# Varying a nanobody against TusD

Target, the bacterial sulfurtransferase complex subunit TusD: MIFSLAVYGAPYSSQASDSAYRFAAAALAGGHSIYRLFFYADGVHNATRLAAPPQDELDLPQRWRTLIQAHKIDSVVCIAAALRRGIINREEAERYERDADNLAPGFEISGLGQLVDAAVHSDRLVTFGD

Starting nanobody, numbered sequentially along the chain: QLQLVESGGGLVQPGGSLRLSCEASGFTFSGKQSGWYRQAPGKQRELVAFILEGGFIIYADSVKGRFTISRDNAKNTVYLQMNSLRPEDTAIYYCATLRRPPSYPDSKRMYWGKGTPVTVSS

Structure prediction before any mutation:
Amino acid sequence: MIFSLAVYGAPYSSQASDSAYRFAAAALAGGHSIYRLFFYADGVHNATRLAAPPQDELDLPQRWRTLIQAHKIDSVVCIAAALRRGIINREEAERYERDADNLAPGFEISGLGQLVDAAVHSDRLVTFGD
Amino acid sequence: QLQLVESGGGLVQPGGSLRLSCEASGFTFSGKQSGWYRQAPGKQRELVAFILEGGFIIYADSVKGRFTISRDNAKNTVYLQMNSLRPEDTAIYYCATLRRPPSYPDSKRMYWGKGTPVTVSS
């Protein structure tokens, strides 16, 4: 089965991201595939390379990066939601005259059209949000 | 036989409102993913609003707060309420739905209506 996941929750303020991660890991272990991960709303916070959770908490953004890299998962962060929340790649940082960028490797910034594209090309689009 | 018929387009002044309707025949919108795209002359077709699996709704940033998508399952119709219209909203508006063809149930595809033109000009 081909899944895509839409993640609307931040890694540190909601269980939605952890639930999505567990679903993704289980689906891949079960021989299914993931067409796209799409991070929107507060879910864009999963894609920063700068988050530093307390040592006794799960580093969920790091776990996402590891899973994405290991399985070559197409991972997209909604551009409007990301920029509004301070998640930015090098190109957009230059455009907005910011002196830093923080989008983690393996994520791309793109528009909401990529979420509908995921629904077209997947058997199921599963949404994780609060 | 699936058919999507859009209506409600027309000419309107900036700041005005229009309500687009998309009536389906040959299937029901209930439980289906559906929405609206638009295409301005010389541009690619772009997402406007879409109802995703589980009833989750997305809007393009350019229309958020001005447009509202809704669905009336009793009338088998999807609506797009467009308020505070701007000249850049001028386009042909297309109803779209995701379906698995009866002959190929393992394959999803987007089905399109014929479109309804909207012109916003002073």
């Amino acid at each position: 089965m081909i899944f895509s996941l839409a993640v609307y929750g931040a890694p540190y303020s909601s269980q939605a991201s952890d639930s999505a991660y567990r679903f993704a890991a289980a689906a891949l272990a079960g021989g299914h595939s993931i067409y796209r991960l799409f991070f929107y709303a507060d879910g864009v916070h999963n894609a920063t390379r700068l988050a530093a959770p307390p040592q006794d908490e799960l580093d969920l953004p790091q776990r996402w990066r590891t899973l994405i890299q290991a399985h070559k998962i197409d991972s997209v962060v909604c551009i409007a939601a990301a920029l509004r929340r301070g998640i930015i790649n090098r190109e957009e940082a230059e455009r907005y005259e910011r002196d830093a960028d923080n989008l983690a490797p393996g994520f791309e910034i793109s528009g909401l059209g990529q979420l509908v594209d995921a629904a077209v090309h997947s058997d199921r689009l599963v949404t994780f949000g609060d | 036989q699936l058919q999507l018929v859009e209506s409600g387009g027309g000419l309107v002044q900036p700041g005005g409102s229009l309500r687009l309707s998309c009536e389906a025949s040959g299937f029901t919108f209930s439980g289906k993913q559906s929405g609206w795209y638009r295409q301005a002359p010389g541009k690619q077709r772009e997402l406007v609003a879409f109802i995703l699996e589980g009833g989750f709704i997305i809007y393009a940033d350019s229309v958020k707060g001005r447009f509202t998508i809704s669905r009336d399952n009793a009338k088998n119709t999807v609506y797009l309420q467009m308020n505070s219209l701007r000249p850049e909203d001028t386009a042909i508006y297309y109803c779209a739905t995701l379906r698995r063809p009866p002959s190929y149930p393992d394959s999803k595809r987007m089905y399109w209506g014929k479109g309804t033109p909207v012109t916003v000009s002073s």

Every structure and binding effect described here was computed rather than measured.

## Round 1

L98→F/K108→G changed the binder's CDR3. L98 had packed against target A119 and V120, while K108 had touched V120 and hydrogen-bonded to the backbone of A119 and S122. Within the binder, the change decreased predicted affinity, so the starting design was retained. The variant could not be placed reliably on the target. Glycine cannot supply lysine's side-chain bonds, and phenylalanine may have been too bulky.

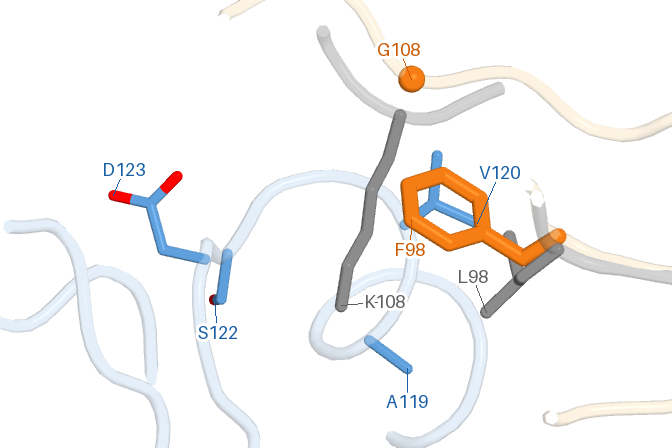
L98→F/K108→G laid onto the earlier pose near target A119, V120, S122 and D123, with old side chains gray, new ones orange and target residues blue. Dashes in these pictures mark polar contacts in a single prediction; some don't hold up in repeat predictions, and the text doesn't count them.

## Round 2

S30→R/Y104→H replaced CDR1 and CDR3 residues that had no stable contact with the target. As a result, predicted affinity was gained, and this became the best design so far. Neither new side chain engaged the target steadily, so the contacts did not explain the gain.

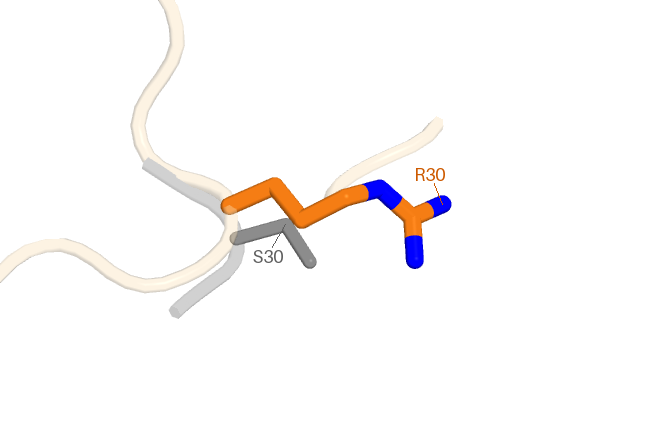
S30→R, with no target residue near enough to draw.

## Round 3

E53→L/F56→Y altered CDR2. Binder E53 had packed against target R124, formed a salt bridge with it and hydrogen-bonded to the L125 backbone; F56 had rested on target Y8 and T127. Relative to the best design so far, the pair made a far poorer predicted binder and was dropped. No dependable binding geometry emerged. Leucine's lack of charge and polar groups was a plausible cause, though tyrosine may have contributed.

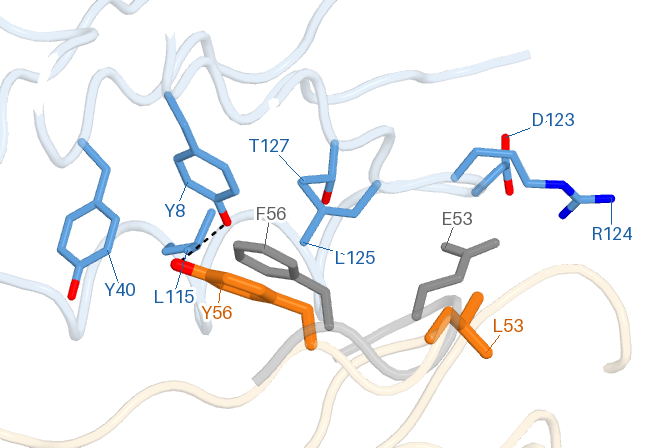
E53→L/F56→Y with target Y8, R124, L125 and T127.

## Round 4

L52→F/E53→S replaced a leucine lying against target L115 and L125, along with the glutamate paired with target R124. The change greatly decreased the binder's predicted affinity and was set aside. The variant's position on the target was uncertain. Phenylalanine may have crowded the hydrophobic patch, while short, neutral serine could not form the salt bridge.

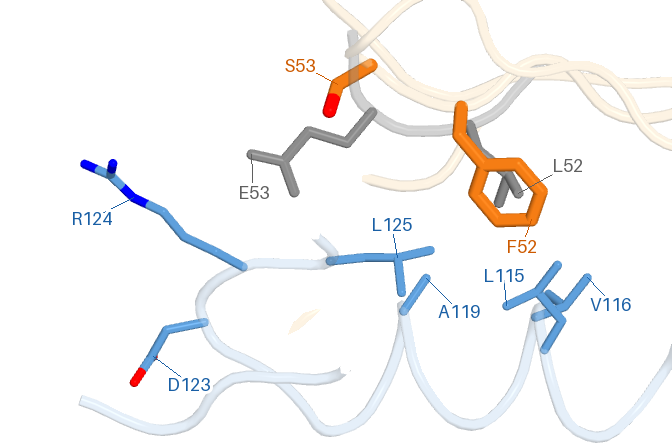
L52→F/E53→S with target L115, V116, R124 and L125.

## Round 5

R100→D/K108→W exchanged two basic CDR3 residues. R100 had formed a salt bridge with target D123, and K108 had contacted target A119, V120 and S122. As a result, much predicted affinity was lost, and neither substitution was kept. Modelling gave no convincing complex. Aspartate probably repelled D123, and tryptophan would struggle to reproduce lysine's bonds to the backbone.

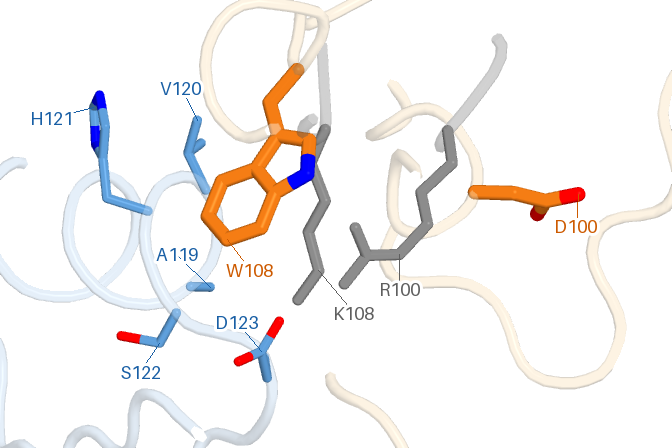
R100→D/K108→W laid onto the earlier pose near target A119, V120, S122 and D123.

## Round 6

F29→L/S107→K changed one residue each in CDR1 and CDR3, neither in lasting contact with the target. Relative to the best design so far, the pair made a far better predicted binder and was carried forward. The new residues also lacked steady contacts. An effect on loop shape was conceivable, but the contacts offered no explanation.

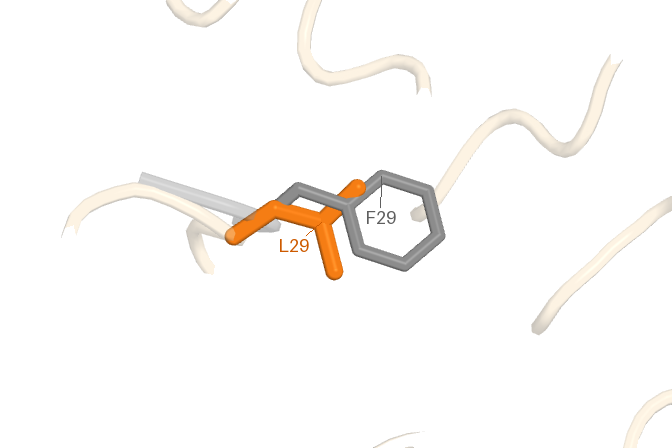
F29→L, with no target residue close enough to show.

## Round 7

F50→V/E53→Y came next in CDR2. F50 had leaned on target V116, while E53 had lain against target R124 and L125 and bonded to the latter's backbone. Within the binder, the change sharply decreased computed affinity and was discarded. No trustworthy arrangement was found. Valine may have been too short to reach V116, and tyrosine's ring may have fitted poorly beside the target strand.

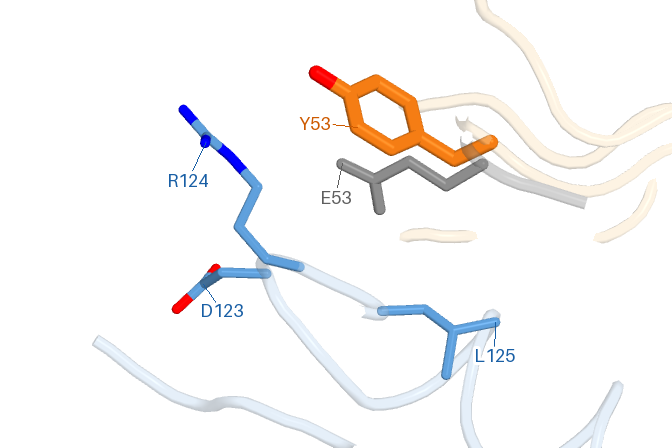
E53→Y laid onto the earlier pose near target D123, R124 and L125.

## Round 8

I58→W/K108→N replaced an isoleucine touching target L115 and the lysine that reached target A119, V120 and S122. As a result, a great deal of predicted affinity was lost, and the pair was left behind. The binding mode was unresolved. Tryptophan possibly overfilled the space by L115, while asparagine may have fallen short of the target backbone.

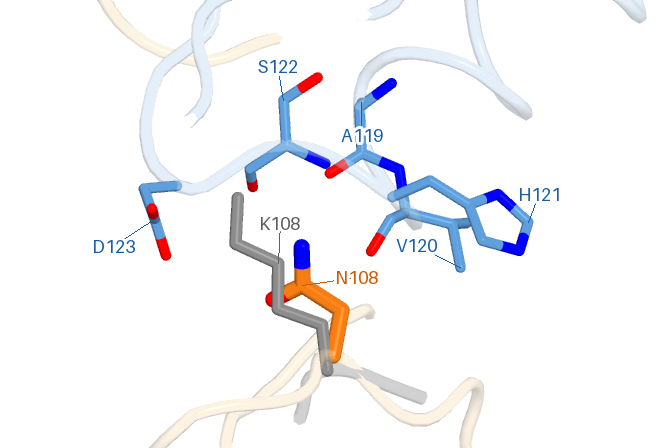
K108→N laid onto the earlier pose near target A119, V120 and S122.

## Round 9

F56→I/I57→L altered neighbors in CDR2. F56 had touched target T127, whereas I57 had no regular partner. Relative to the best design so far, the pair made a roughly equivalent predicted binder and was not adopted. I56 still met T127, L57 remained unengaged, and binder K64 gained a hydrogen bond to target Y40. An aromatic ring thus seemed dispensable at position 56.

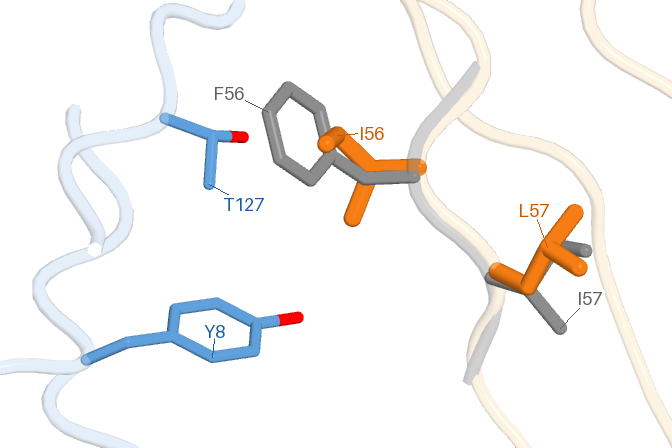
F56→I/I57→L with target Y8 and T127.

## Round 10

L98→I/R99→L changed CDR3, where L98 had sat against target A119 and V120 and R99 had made no persistent contact. The change increased the binder's predicted affinity, and both substitutions were kept. I98 touched the same residues, and L99 found no steady partner. Isoleucine may have fitted the target helix more snugly, or L99 may have influenced the loop; their effects could not be separated.

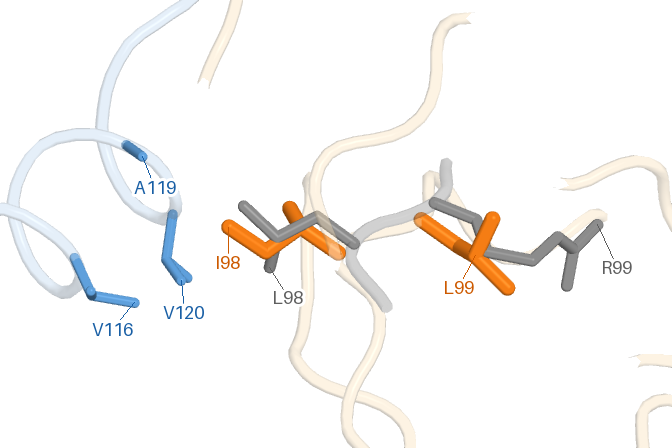
L98→I/R99→L with target V116, A119 and V120.

## Round 11

L52→M/F56→H replaced the leucine against target L115 and L125 and the phenylalanine against target Y8 and T127. As a result, much computed affinity was lost, and the variant was dropped. M52 kept L115 but traded L125 for V116, while H56 packed against and hydrogen-bonded to Y8 but left T127. Binder E53 stopped packing on target R124 and L125, and binder R100 lost its salt bridge. One new hydrogen bond apparently could not offset a looser fit along the strand.

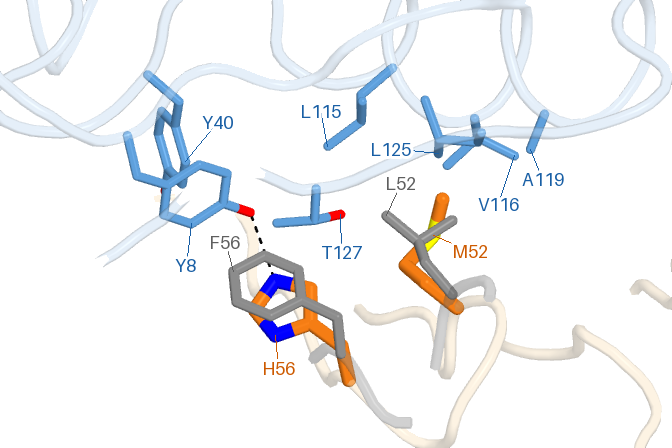
L52→M/F56→H with target Y8, L115, V116, L125 and T127.

## Round 12

R30→E/E53→P reversed a CDR1 charge that had no steady partner and replaced the glutamate gripping target R124 and L125. Relative to the best design so far, this made a much poorer predicted binder, which was not kept. E30 stayed unengaged, and P53 only packed against L125. Losing the salt bridge and backbone hydrogen bond probably mattered, although the charge reversal may also have counted.

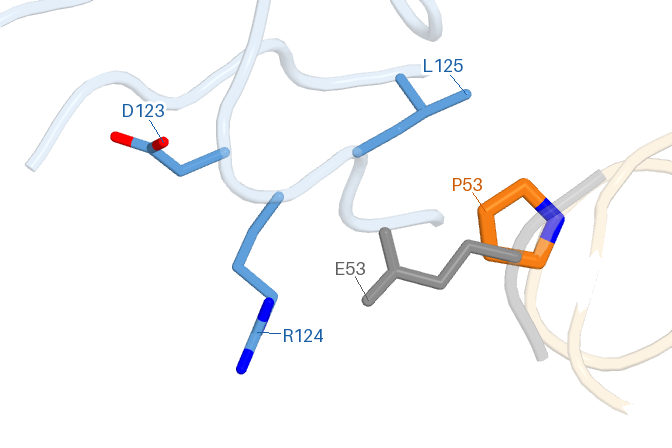
E53→P with target D123, R124 and L125.

## Round 13

E53→P/G55→D again replaced the partner of target R124 and L125, now alongside a glycine with no stable target contact. Within the binder, the change greatly decreased predicted affinity and was rejected. P53 retained only the packing on L125, and D55 made no lasting contact. A nearby carboxylate apparently could not stand in for the one at position 53.

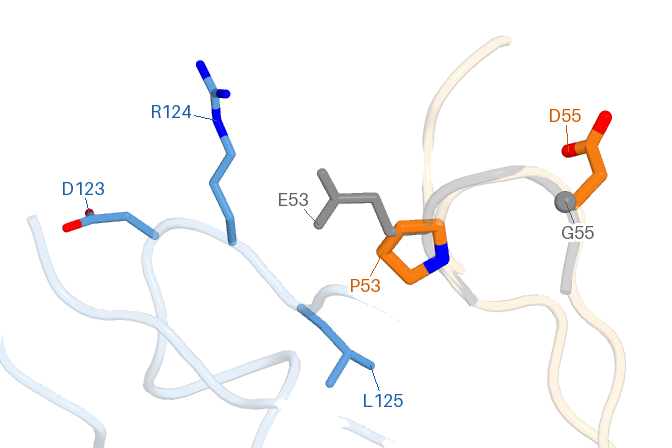
E53→P/G55→D with target D123, R124 and L125.

## Round 14

F50→Y/Y59→W enlarged two CDR2 aromatics. F50 had packed against target V116, and Y59 had only grazed target Y40 and L112. As a result, predicted affinity fell steeply, and the pair was set aside. Y50 still met V116, and W59 made a backbone hydrogen bond to Y40. However, binder L47 lost V116, and binder E53 lost its packing and salt bridge with target R124, suggesting that the added bulk shifted the binder.

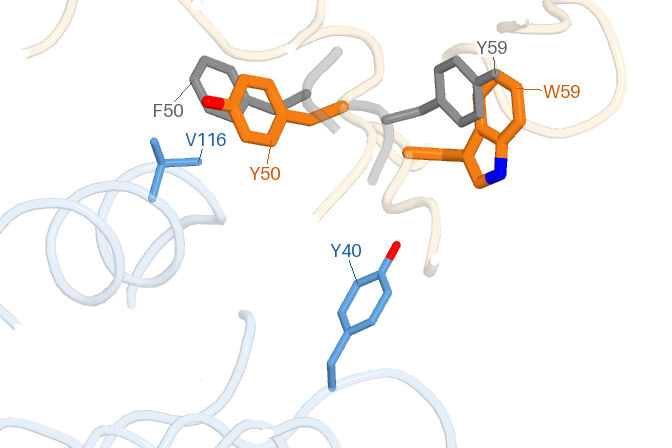
F50→Y/Y59→W with target Y40 and V116.

## Round 15

R100→N/K108→I neutralized two CDR3 charges. R100 had paired with target D123, while K108 had touched target V120 and bonded to the S122 backbone. Relative to the best design so far, this made a far poorer predicted binder, which was discarded. It had no well-defined placement. Since neither new residue would repel D123 by charge, simply removing the polar interactions may have been enough.

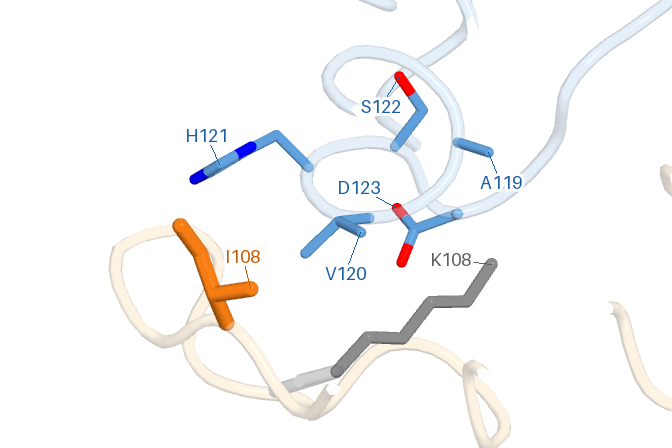
K108→I laid onto the earlier pose near target V120, S122 and D123.

## Round 16

E53→G/F56→V trimmed two CDR2 residues. E53 had engaged target R124 and L125, and F56 had touched target Y8 and T127. The change decreased the binder's predicted affinity and was not retained. G53 had no steady contact, and V56 reached only T127. The missing interactions likely caused the decline, but did not explain why it was milder than in earlier variants lacking E53.

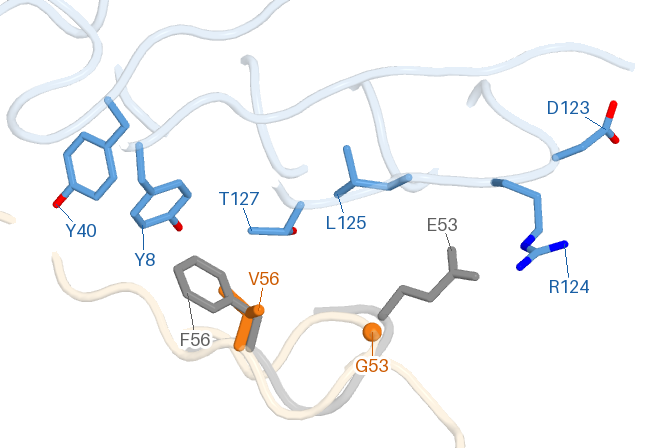
E53→G/F56→V with target Y8, R124, L125 and T127.

## Round 17

R30→A/H104→R revisited the binder positions from round 2, both still without stable target contacts. As a result, predicted affinity was neither appreciably gained nor lost, and the best design so far stood. Neither new residue settled against the target. The earlier gain therefore seemed not to require that exact pair of side chains.

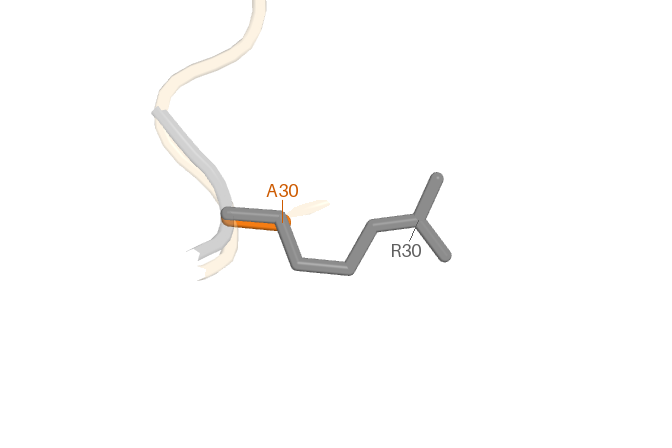
R30→A, with no target residue within drawing distance.

## Round 18

F50→N/I58→V replaced the CDR2 residues resting on target V116 and L115, respectively. Relative to the best design so far, the pair made a much poorer predicted binder and was dropped. The complex could not be modelled with confidence. Polar asparagine and smaller valine probably covered the hydrophobic helix less well.

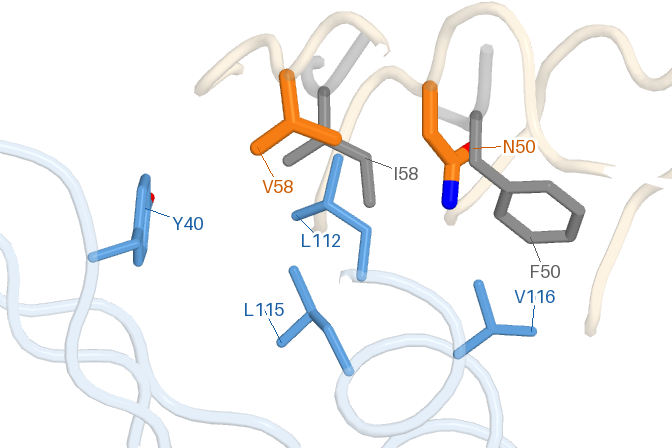
F50→N/I58→V with target Y40, L112, L115 and V116.

## The final design

The best design overall came from round 10. It carried F29→L/S30→R/L98→I/R99→L/Y104→H/S107→K, had a confidently modelled interface, and was predicted to bind far better than the start.

Final sequence: QLQLVESGGGLVQPGGSLRLSCEASGFTLRGKQSGWYRQAPGKQRELVAFILEGGFIIYADSVKGRFTISRDNAKNTVYLQMNSLRPEDTAIYYCATILRPPSHPDKKRMYWGKGTPVTVSS

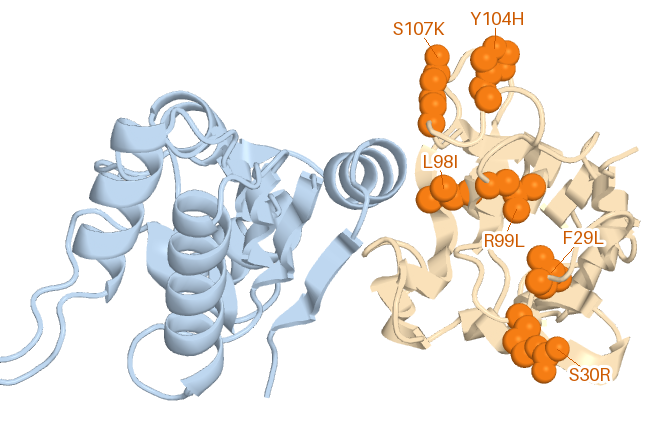
The final complex, with the target pale blue, the binder pale orange and side chains that differ from the start as orange spheres.

## What TusD wants from a binder

The predictions favored hydrophobic cover for the target's helical surface: binder L47 on L112 and V116, F50 on V116, L52 and I58 on L115, and I98 on A119 and V120. Binder L52 also reached target L125, and F56 met target Y8 and T127, although isoleucine appeared acceptable at position 56.

Around that core, they favored well-placed charges. Binder E53 paired with target R124 and bonded to the L125 backbone, R100 paired with target D123, and K108 reached the target backbone at S122. Framework D61 formed a salt bridge with target R84, but, like L47, was never varied.

Because substitutions came in pairs, each single-position preference is an inference. Still, the predictions argued against replacing E53, R100 or K108, and against markedly changing size or polarity at positions 50, 52 and 58. They favored preserving those contacts while varying CDR1 and CDR3 residues that do not steadily touch the target, where most of the retained substitutions lay.